# Editing an antibody against PBS lyase

The target, a bacterial PBS lyase: MRYQQSAPMSRSEAETSLQSGDVESICETMVSLAFHDPDLEWVQEQCLMLSSHSDPRVRSVAATCLGHLARIHGNLDLTRVLPCLKALLLDSLTAGYAETALSDIRIFVHPLD

The starting antibody Fv, numbered sequentially along each chain: VH: EVQLVQSGAEVKKPGSSVKVSCKASGGTSEVTYDSWVRQAPGQGLEWMGGILSNNGKTNYAQKFQGRVTITADESTSTAYMELSSLRSEDTAVYYCARFEVPYDKTSVTPTSWGQGTLVTVSS VL: NFMLTQPHSVSESPGKTVTISCTRSSGSIGDSGVYWYQQRPGSAPTTVIYRNNERPSGVPDRFSGSIDSSSNSASLTISGLKTEDEADYYCQSSEGLILPGVFGGGTKLTVL

Backbone model:
């Protein structure tokens, strides 16, 4: 699924959407937050929490958004992010997205190995 | 390479429980999935469940839901499988099997297997 | 929620080639990683193929894995058969973040 650039949204709107149980709404919200919300720590936390979501589309968007944060901010909490992305490598449905996010981290945050 | 060493064989009565351990050594993995697989005499491999190392999340085969509990102790590098309410049809060899992503890789390595633990349930 | 079907047994002469199939009942086999395990009598399984077609260190290159999307199946091919290859062979496929392993029923390989 390819998401178009989302408009910015308020923190309150985002929090409501993330709690909604609607997969498409959750995914659109995460993309908007990754592109527009300046609070790296908070957005990163949302990605990490959603990386274990029951729906693989949500987990895949969480991985993609961690890659976006790497590109936009040039920094991530790698001690938390790397185990999360490597767990997504163990899932064939999300492995490609996790590989892409790990590549973004190597380029924009820190060369890995 | 990681080596998985399991606890010794057990003889149990119907209605009791068994807890099998699987100790890992030599691994350098950042994330593991430790699964449990059993094999009844003359039968094939049957997946029971597993545990993901990074968050402790477990999943279980429907057949064993409610009877199996899988845990891990990271301080001793040991995973455990406990099966309760044992029946004679639970007589089997129980294996641990590990999927890994090492610190220096971005891909899953070959599955590692423990030597197996024979559990005999007899009346 | 799927099944993997393997032939119950296959046999072939030393030096020849055998192929063991593993057909998935629903969902695409190409979207999952297929694993192949060898189990000799009285021993634990060992991995001979992982992630469809990769060999662990120490596994001879005469072992190979492949996927056929049109039949929704995976294959383990063993060329240059040796008597030591006589064993049971299991395929495994999984889905999801957690790898719930579905095993095929197993194939007994006899080397005549």

Every structure and outcome here was computed, and none came from a binding measurement.

## 1. Heavy-chain E30Y and V31Y

The first candidate put two tyrosines into CDR-H1 of the starting template. Heavy-chain E30 had lain against target P83 and formed a salt bridge with target K86, while heavy-chain V31 had touched target P83, K86 and A87.

Predicted binding was weaker, and the template stayed. The candidate could not be placed reliably on the target, leaving its contacts unknown. Lost charge and added bulk were both plausible causes.

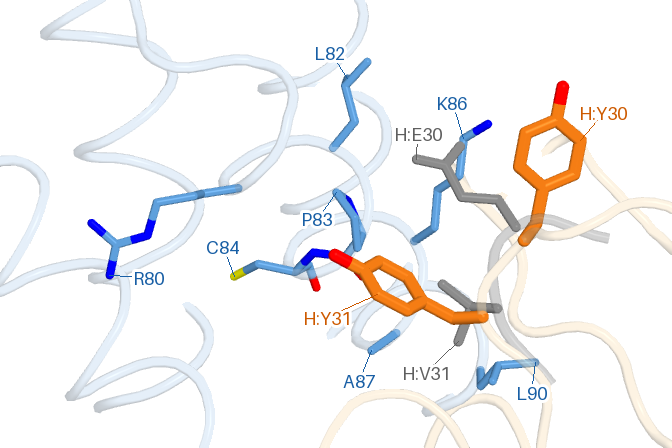
Heavy-chain E30Y and V31Y overlaid on the template's pose near target P83, K86 and A87, with old side chains gray, new ones orange and target residues blue. Each close-up shows one of several predicted models, with close polar atoms joined by dashes; the text counts only contacts that most of the models share.

## 2. Heavy-chain P102D and light-chain G96N

Heavy-chain P102D replaced a CDR-H3 proline whose backbone hydrogen-bonded to target K86. Light-chain G96N replaced a CDR-L3 glycine that grazed target D91, S92 and L93.

The pair was predicted to be harmful and was dropped. No dependable model of the complex emerged. Proline restricts a backbone and glycine frees it, so either edit might have changed a loop's shape.

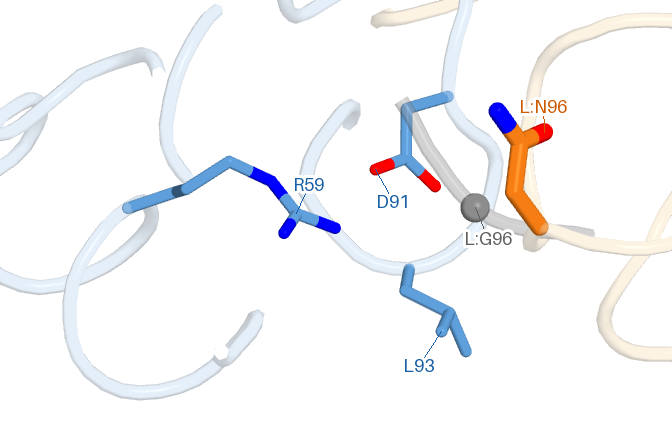
Light-chain G96N overlaid on the template's pose, beside target R59, D91 and L93.

## 3. Heavy-chain Y103F

Heavy-chain Y103F removed the hydroxyl from a CDR-H3 tyrosine that hydrogen-bonded to target K86 through its backbone.

Predicted binding was about the same, so the template kept its tyrosine. Phenylalanine made the same backbone bond, suggesting that the hydroxyl contributed little.

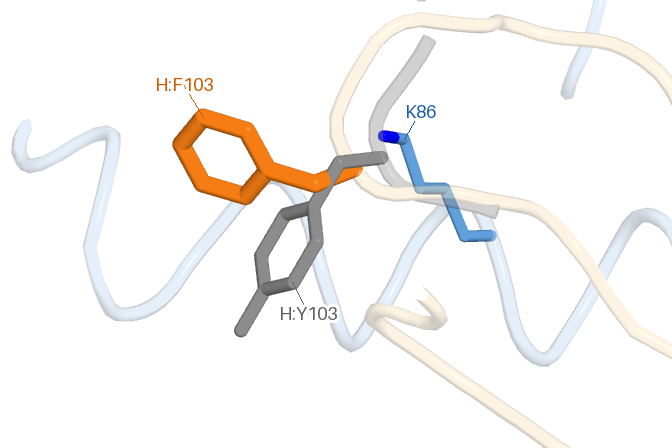
Heavy-chain Y103F beside target K86.

## 4. Heavy-chain T106L and light-chain L97K

Heavy-chain T106L replaced a CDR-H3 threonine that rested on target L102. Light-chain L97K put a positive charge into CDR-L3, where leucine had lain against target R59 and D91.

This candidate had weaker predicted binding and was set aside. Its placement was too uncertain to reveal contacts. The lysine might have been repelled by target R59, or the new leucine might have fitted poorly where a small polar residue had been.

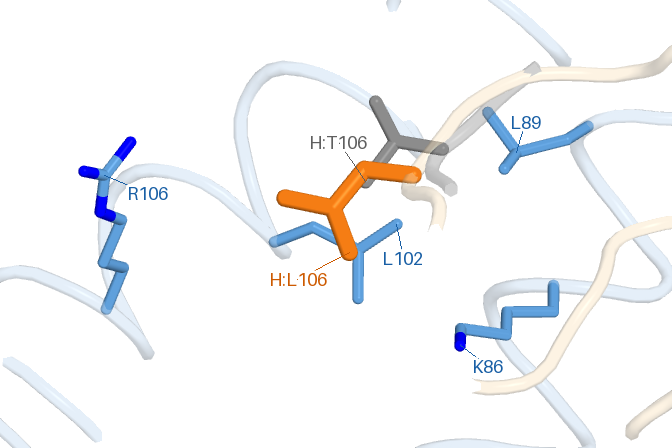
Heavy-chain T106L with target K86, L89, L102 and R106.

## 5. Heavy-chain N54Y and light-chain S94A

Heavy-chain N54Y enlarged a CDR-H2 residue that only skimmed target P83, C84 and A87. Light-chain S94A removed a hydroxyl from a CDR-L3 serine in faint contact with target S92.

Predicted binding was much stronger, and this candidate became the template. The tyrosine settled against target P83, C84 and A87, and the alanine's backbone hydrogen-bonded to target S92. Elsewhere, heavy-chain N55 gained a hydrogen bond to target S52, heavy-chain K57 came near the similarly charged target R59, and heavy-chain T106 left target L102.

An aromatic ring covering a largely nonpolar patch of helix seemed the likeliest source of the gain, although neither edit was tested alone.

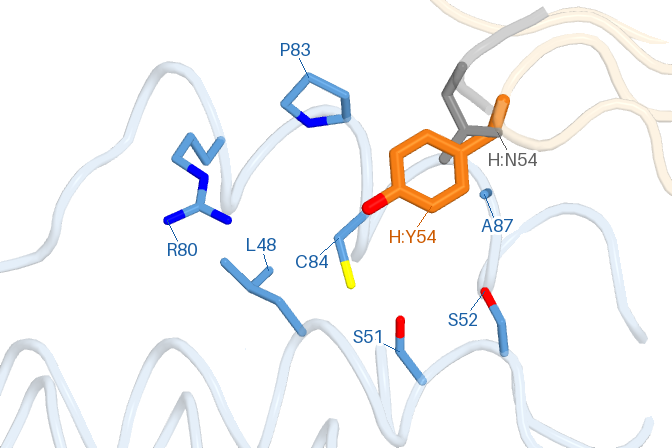
Heavy-chain N54Y with target S52, P83, C84 and A87.

## 6. Light-chain I98G

Light-chain I98G removed a CDR-L3 side chain that had leaned on target D91.

The edit was predicted to be helpful and joined the template. Glycine formed hydrogen bonds with target S92, including a link from backbone to backbone. Light-chain L99 gained contact with target L90 and D91, and heavy-chain T106 returned to target L102. Removing the branched side chain probably let the binder's backbone approach this polar target loop more closely.

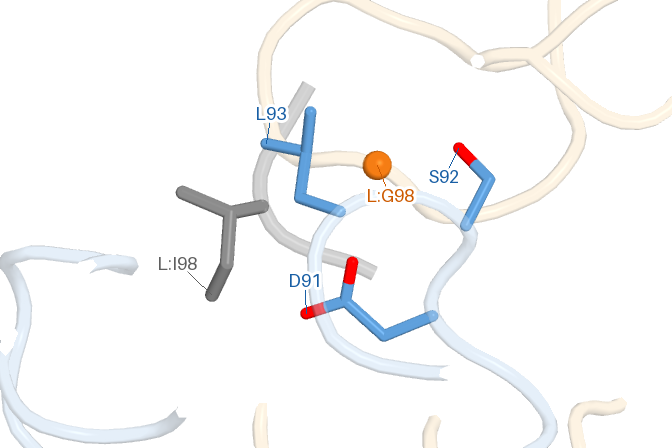
Light-chain I98G near target D91, S92 and L93, with the earlier binder overlaid on the new pose.

## 7. Heavy-chain L52I and light-chain D31A

Heavy-chain L52I moved the branch point of a CDR-H2 side chain resting on target A87. Light-chain D31A replaced a CDR-L1 aspartate whose backbone hydrogen-bonded to target S92.

Together they made predicted binding much weaker, and neither was kept. Isoleucine still met target A87, but alanine only brushed target S92. Heavy-chain T106 also lost a hydrogen bond to target R106 and contact with target L112. The aspartate may have held its loop in bonding position, though the isoleucine could also have shifted the fit.

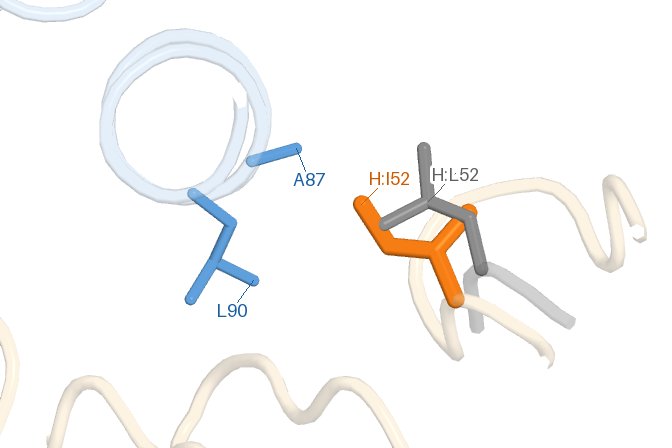
Heavy-chain L52I beside target A87 and L90.

## 8. Light-chain A94S and L97G

Both edits fell in CDR-L3. Light-chain A94S restored the starting serine where alanine by now only grazed target S92. Light-chain L97G removed a leucine whose contact with target R59, D91 and L93 was marginal in this template.

Predicted binding was stronger, and both edits were carried forward. Serine hydrogen-bonded to target S92, while glycine kept the leucine's faint contacts. The gain could have come from the new bond, a more pliable loop or both. Since serine had made little contact here earlier, its role probably depended on the surrounding loop.

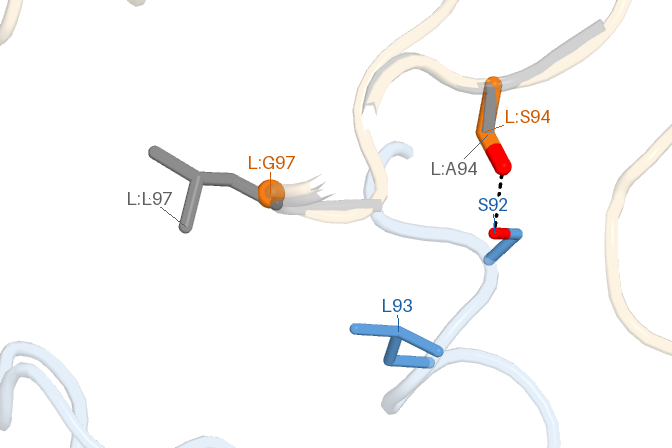
Light-chain A94S and L97G with target S92 and L93.

## 9. Heavy-chain Y103D and light-chain G98S

Heavy-chain Y103D put an acid in place of the tyrosine whose backbone bonded to target K86. Light-chain G98S added a small side chain to the glycine that bonded to target S92.

The combination was predicted to be very harmful and was discarded. Aspartate preserved the backbone bond to target K86, but serine lost the bonds to target S92 and only skimmed target L90, D91 and S92. This fitted the idea that the close approach needed glycine, as isoleucine had also lacked those bonds. Losing the heavy-chain aromatic ring may have added to the cost.

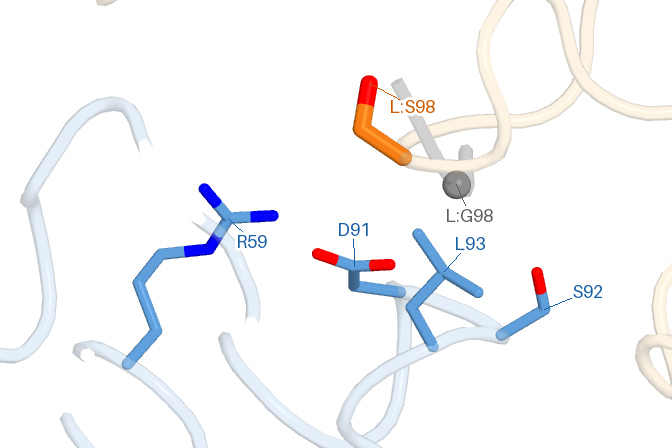
Light-chain G98S with target R59, D91, S92 and L93.

## 10. Heavy-chain E30Y and light-chain R51H

Heavy-chain E30Y was tried again, now with light-chain R51H in CDR-L2. The glutamate had formed a salt bridge with target K86, and the arginine had formed one with target E99.

Predicted binding came out weaker, leaving the template unchanged. Tyrosine still lay against target P83 and K86 but offered no charge, and histidine made no consistent contact. Heavy-chain T106 also lost its contact with target L112 and a hydrogen bond to target D113. The missing salt bridges were a likely cause, though their shares could not be separated.

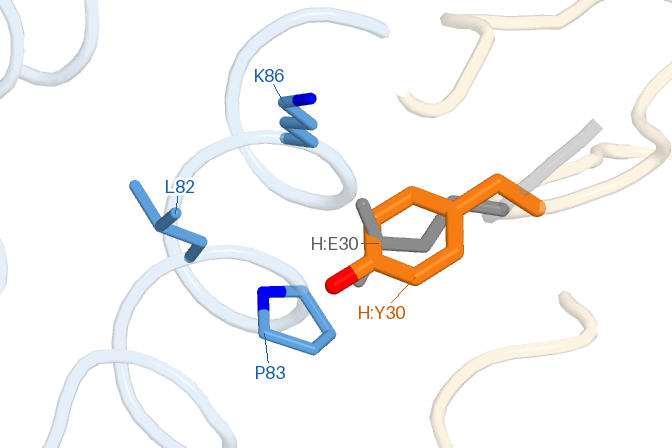
Heavy-chain E30Y beside target L82, P83 and K86.

## 11. Heavy-chain E30L and V101Y

Heavy-chain E30L made the acidic partner of target K86 nonpolar. Heavy-chain V101Y enlarged a CDR-H3 valine nestled against target K86, L89 and L90.

With much weaker predicted binding, the candidate was rejected. It yielded no trustworthy bound arrangement. Tyrosine may have been too large for the valine's space, and leucine could not have maintained the salt bridge.

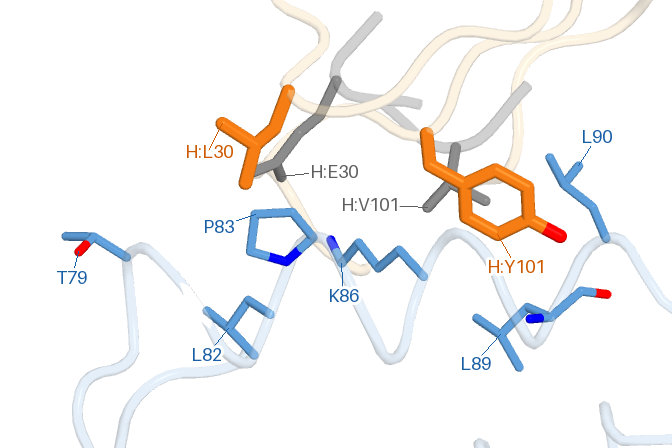
Heavy-chain E30L and V101Y with target P83, K86, L89 and L90.

## 12. Heavy-chain T106L and light-chain L99I

Heavy-chain T106L replaced a threonine that now touched target L102, L112 and D113 and hydrogen-bonded to target R106 and D113. Light-chain L99I reshaped a CDR-L3 leucine lying on target L90 and D91.

These edits were predicted to be very harmful, so the template stood. The new leucine retained only the contact with target L112, and the isoleucine merely brushed target D91. Leucine has no hydroxyl, which probably explained much of the lost hydrogen bonding. Isoleucine branches closer to the backbone and may have been unable to reach target L90.

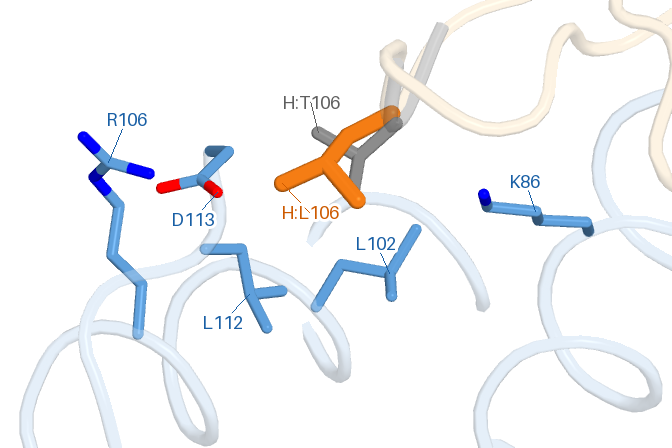
Heavy-chain T106L with target L102, R106, L112 and D113.

## 13. Heavy-chain V101I and K105D

Heavy-chain V101I added one carbon to the valine against target K86, L89 and L90. Heavy-chain K105D reversed the charge of another CDR-H3 residue whose backbone bonded to target K86.

Predicted binding was much weaker, and both edits were dropped. Each new residue kept the old contacts, so those did not explain the result. However, heavy-chain T106 lost hydrogen bonds to target R106 and D113, along with its contact with target L112. Repulsion between the new aspartate and target D113, or the isoleucine's extra bulk, might have displaced the loop.

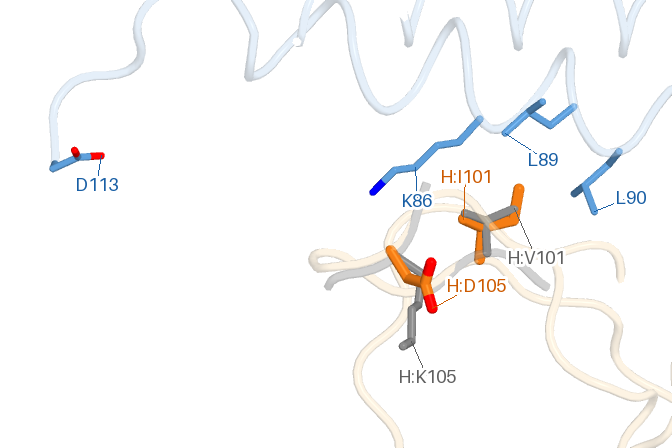
Heavy-chain V101I and K105D with target K86, L89, L90 and D113.

## 14. Heavy-chain P102Q

Heavy-chain P102Q changed only the CDR-H3 proline whose backbone hydrogen-bonded to target K86.

This single edit was predicted to be very harmful and was not kept. Glutamine lost that bond and scarcely reached target K86, while heavy-chain T106 lost contact with target L112 and a hydrogen bond to target D113. Proline's ring probably held CDR-H3 in shape, which would also fit the earlier result involving aspartate here.

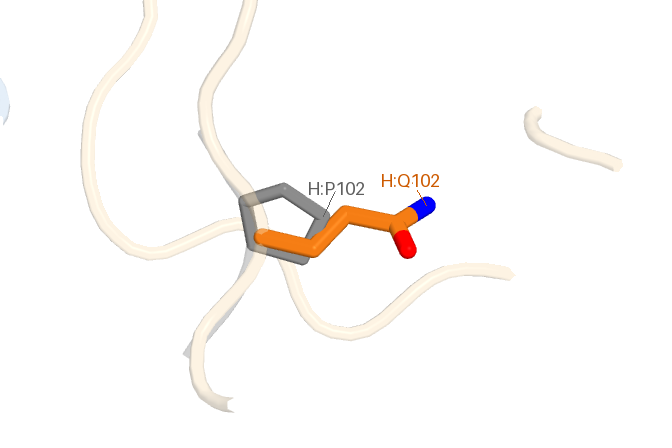
A close-up of heavy-chain P102Q.

## The resulting design

Candidate 8 was the best overall, with much stronger predicted binding than the start. It carried heavy-chain N54Y and light-chain L97G and I98G, while light-chain position 94 had returned to serine.

Its sequence: VH: EVQLVQSGAEVKKPGSSVKVSCKASGGTSEVTYDSWVRQAPGQGLEWMGGILSYNGKTNYAQKFQGRVTITADESTSTAYMELSSLRSEDTAVYYCARFEVPYDKTSVTPTSWGQGTLVTVSS VL: NFMLTQPHSVSESPGKTVTISCTRSSGSIGDSGVYWYQQRPGSAPTTVIYRNNERPSGVPDRFSGSIDSSSNSASLTISGLKTEDEADYYCQSSEGGGLPGVFGGGTKLTVL

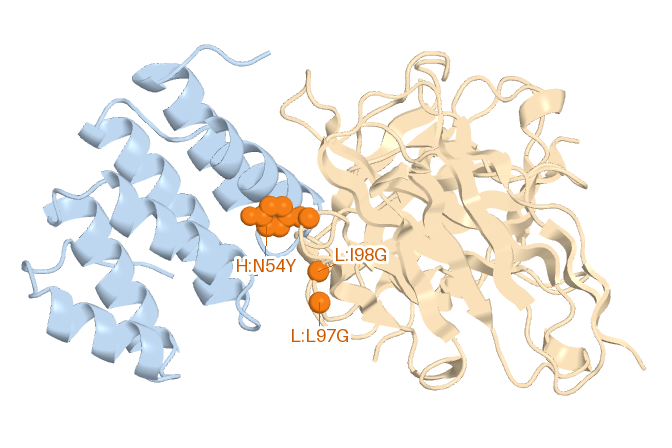
The whole final complex, with the target pale blue, the binder pale orange and side chains that differ from the start as orange spheres.

## What the predictions favored

Along the target helix from P83 to L90, the predictions favored well-fitted nonpolar cover. The aromatic heavy-chain Y54 lay over target P83, C84 and A87, supported by the aliphatic heavy-chain V31, L52, V101 and V108 and light-chain L99. Target K86 was a hub, pairing with the acidic heavy-chain E30 and the backbones of heavy-chain P102, Y103 and K105. Proline was favored at heavy-chain 102, whereas tyrosine or phenylalanine served at 103.

At the target loop around S92, the favored residues were small: glycine at light-chain 98 and, as a pair, glycine at 97 and serine at 94. Light-chain D31 added a backbone bond there. Farther along, the small polar heavy-chain T106 bonded to target R106 and D113, and the basic light-chain R51 paired with target E99.

The clearest things to avoid were replacing heavy-chain P102 and putting a side chain on light-chain 98. Paired edits argued more tentatively against removing the salt bridges, enlarging heavy-chain V31 or V101, adding acids to CDR-H3, making heavy-chain 106 nonpolar, replacing light-chain D31 or swapping interface leucines for isoleucine.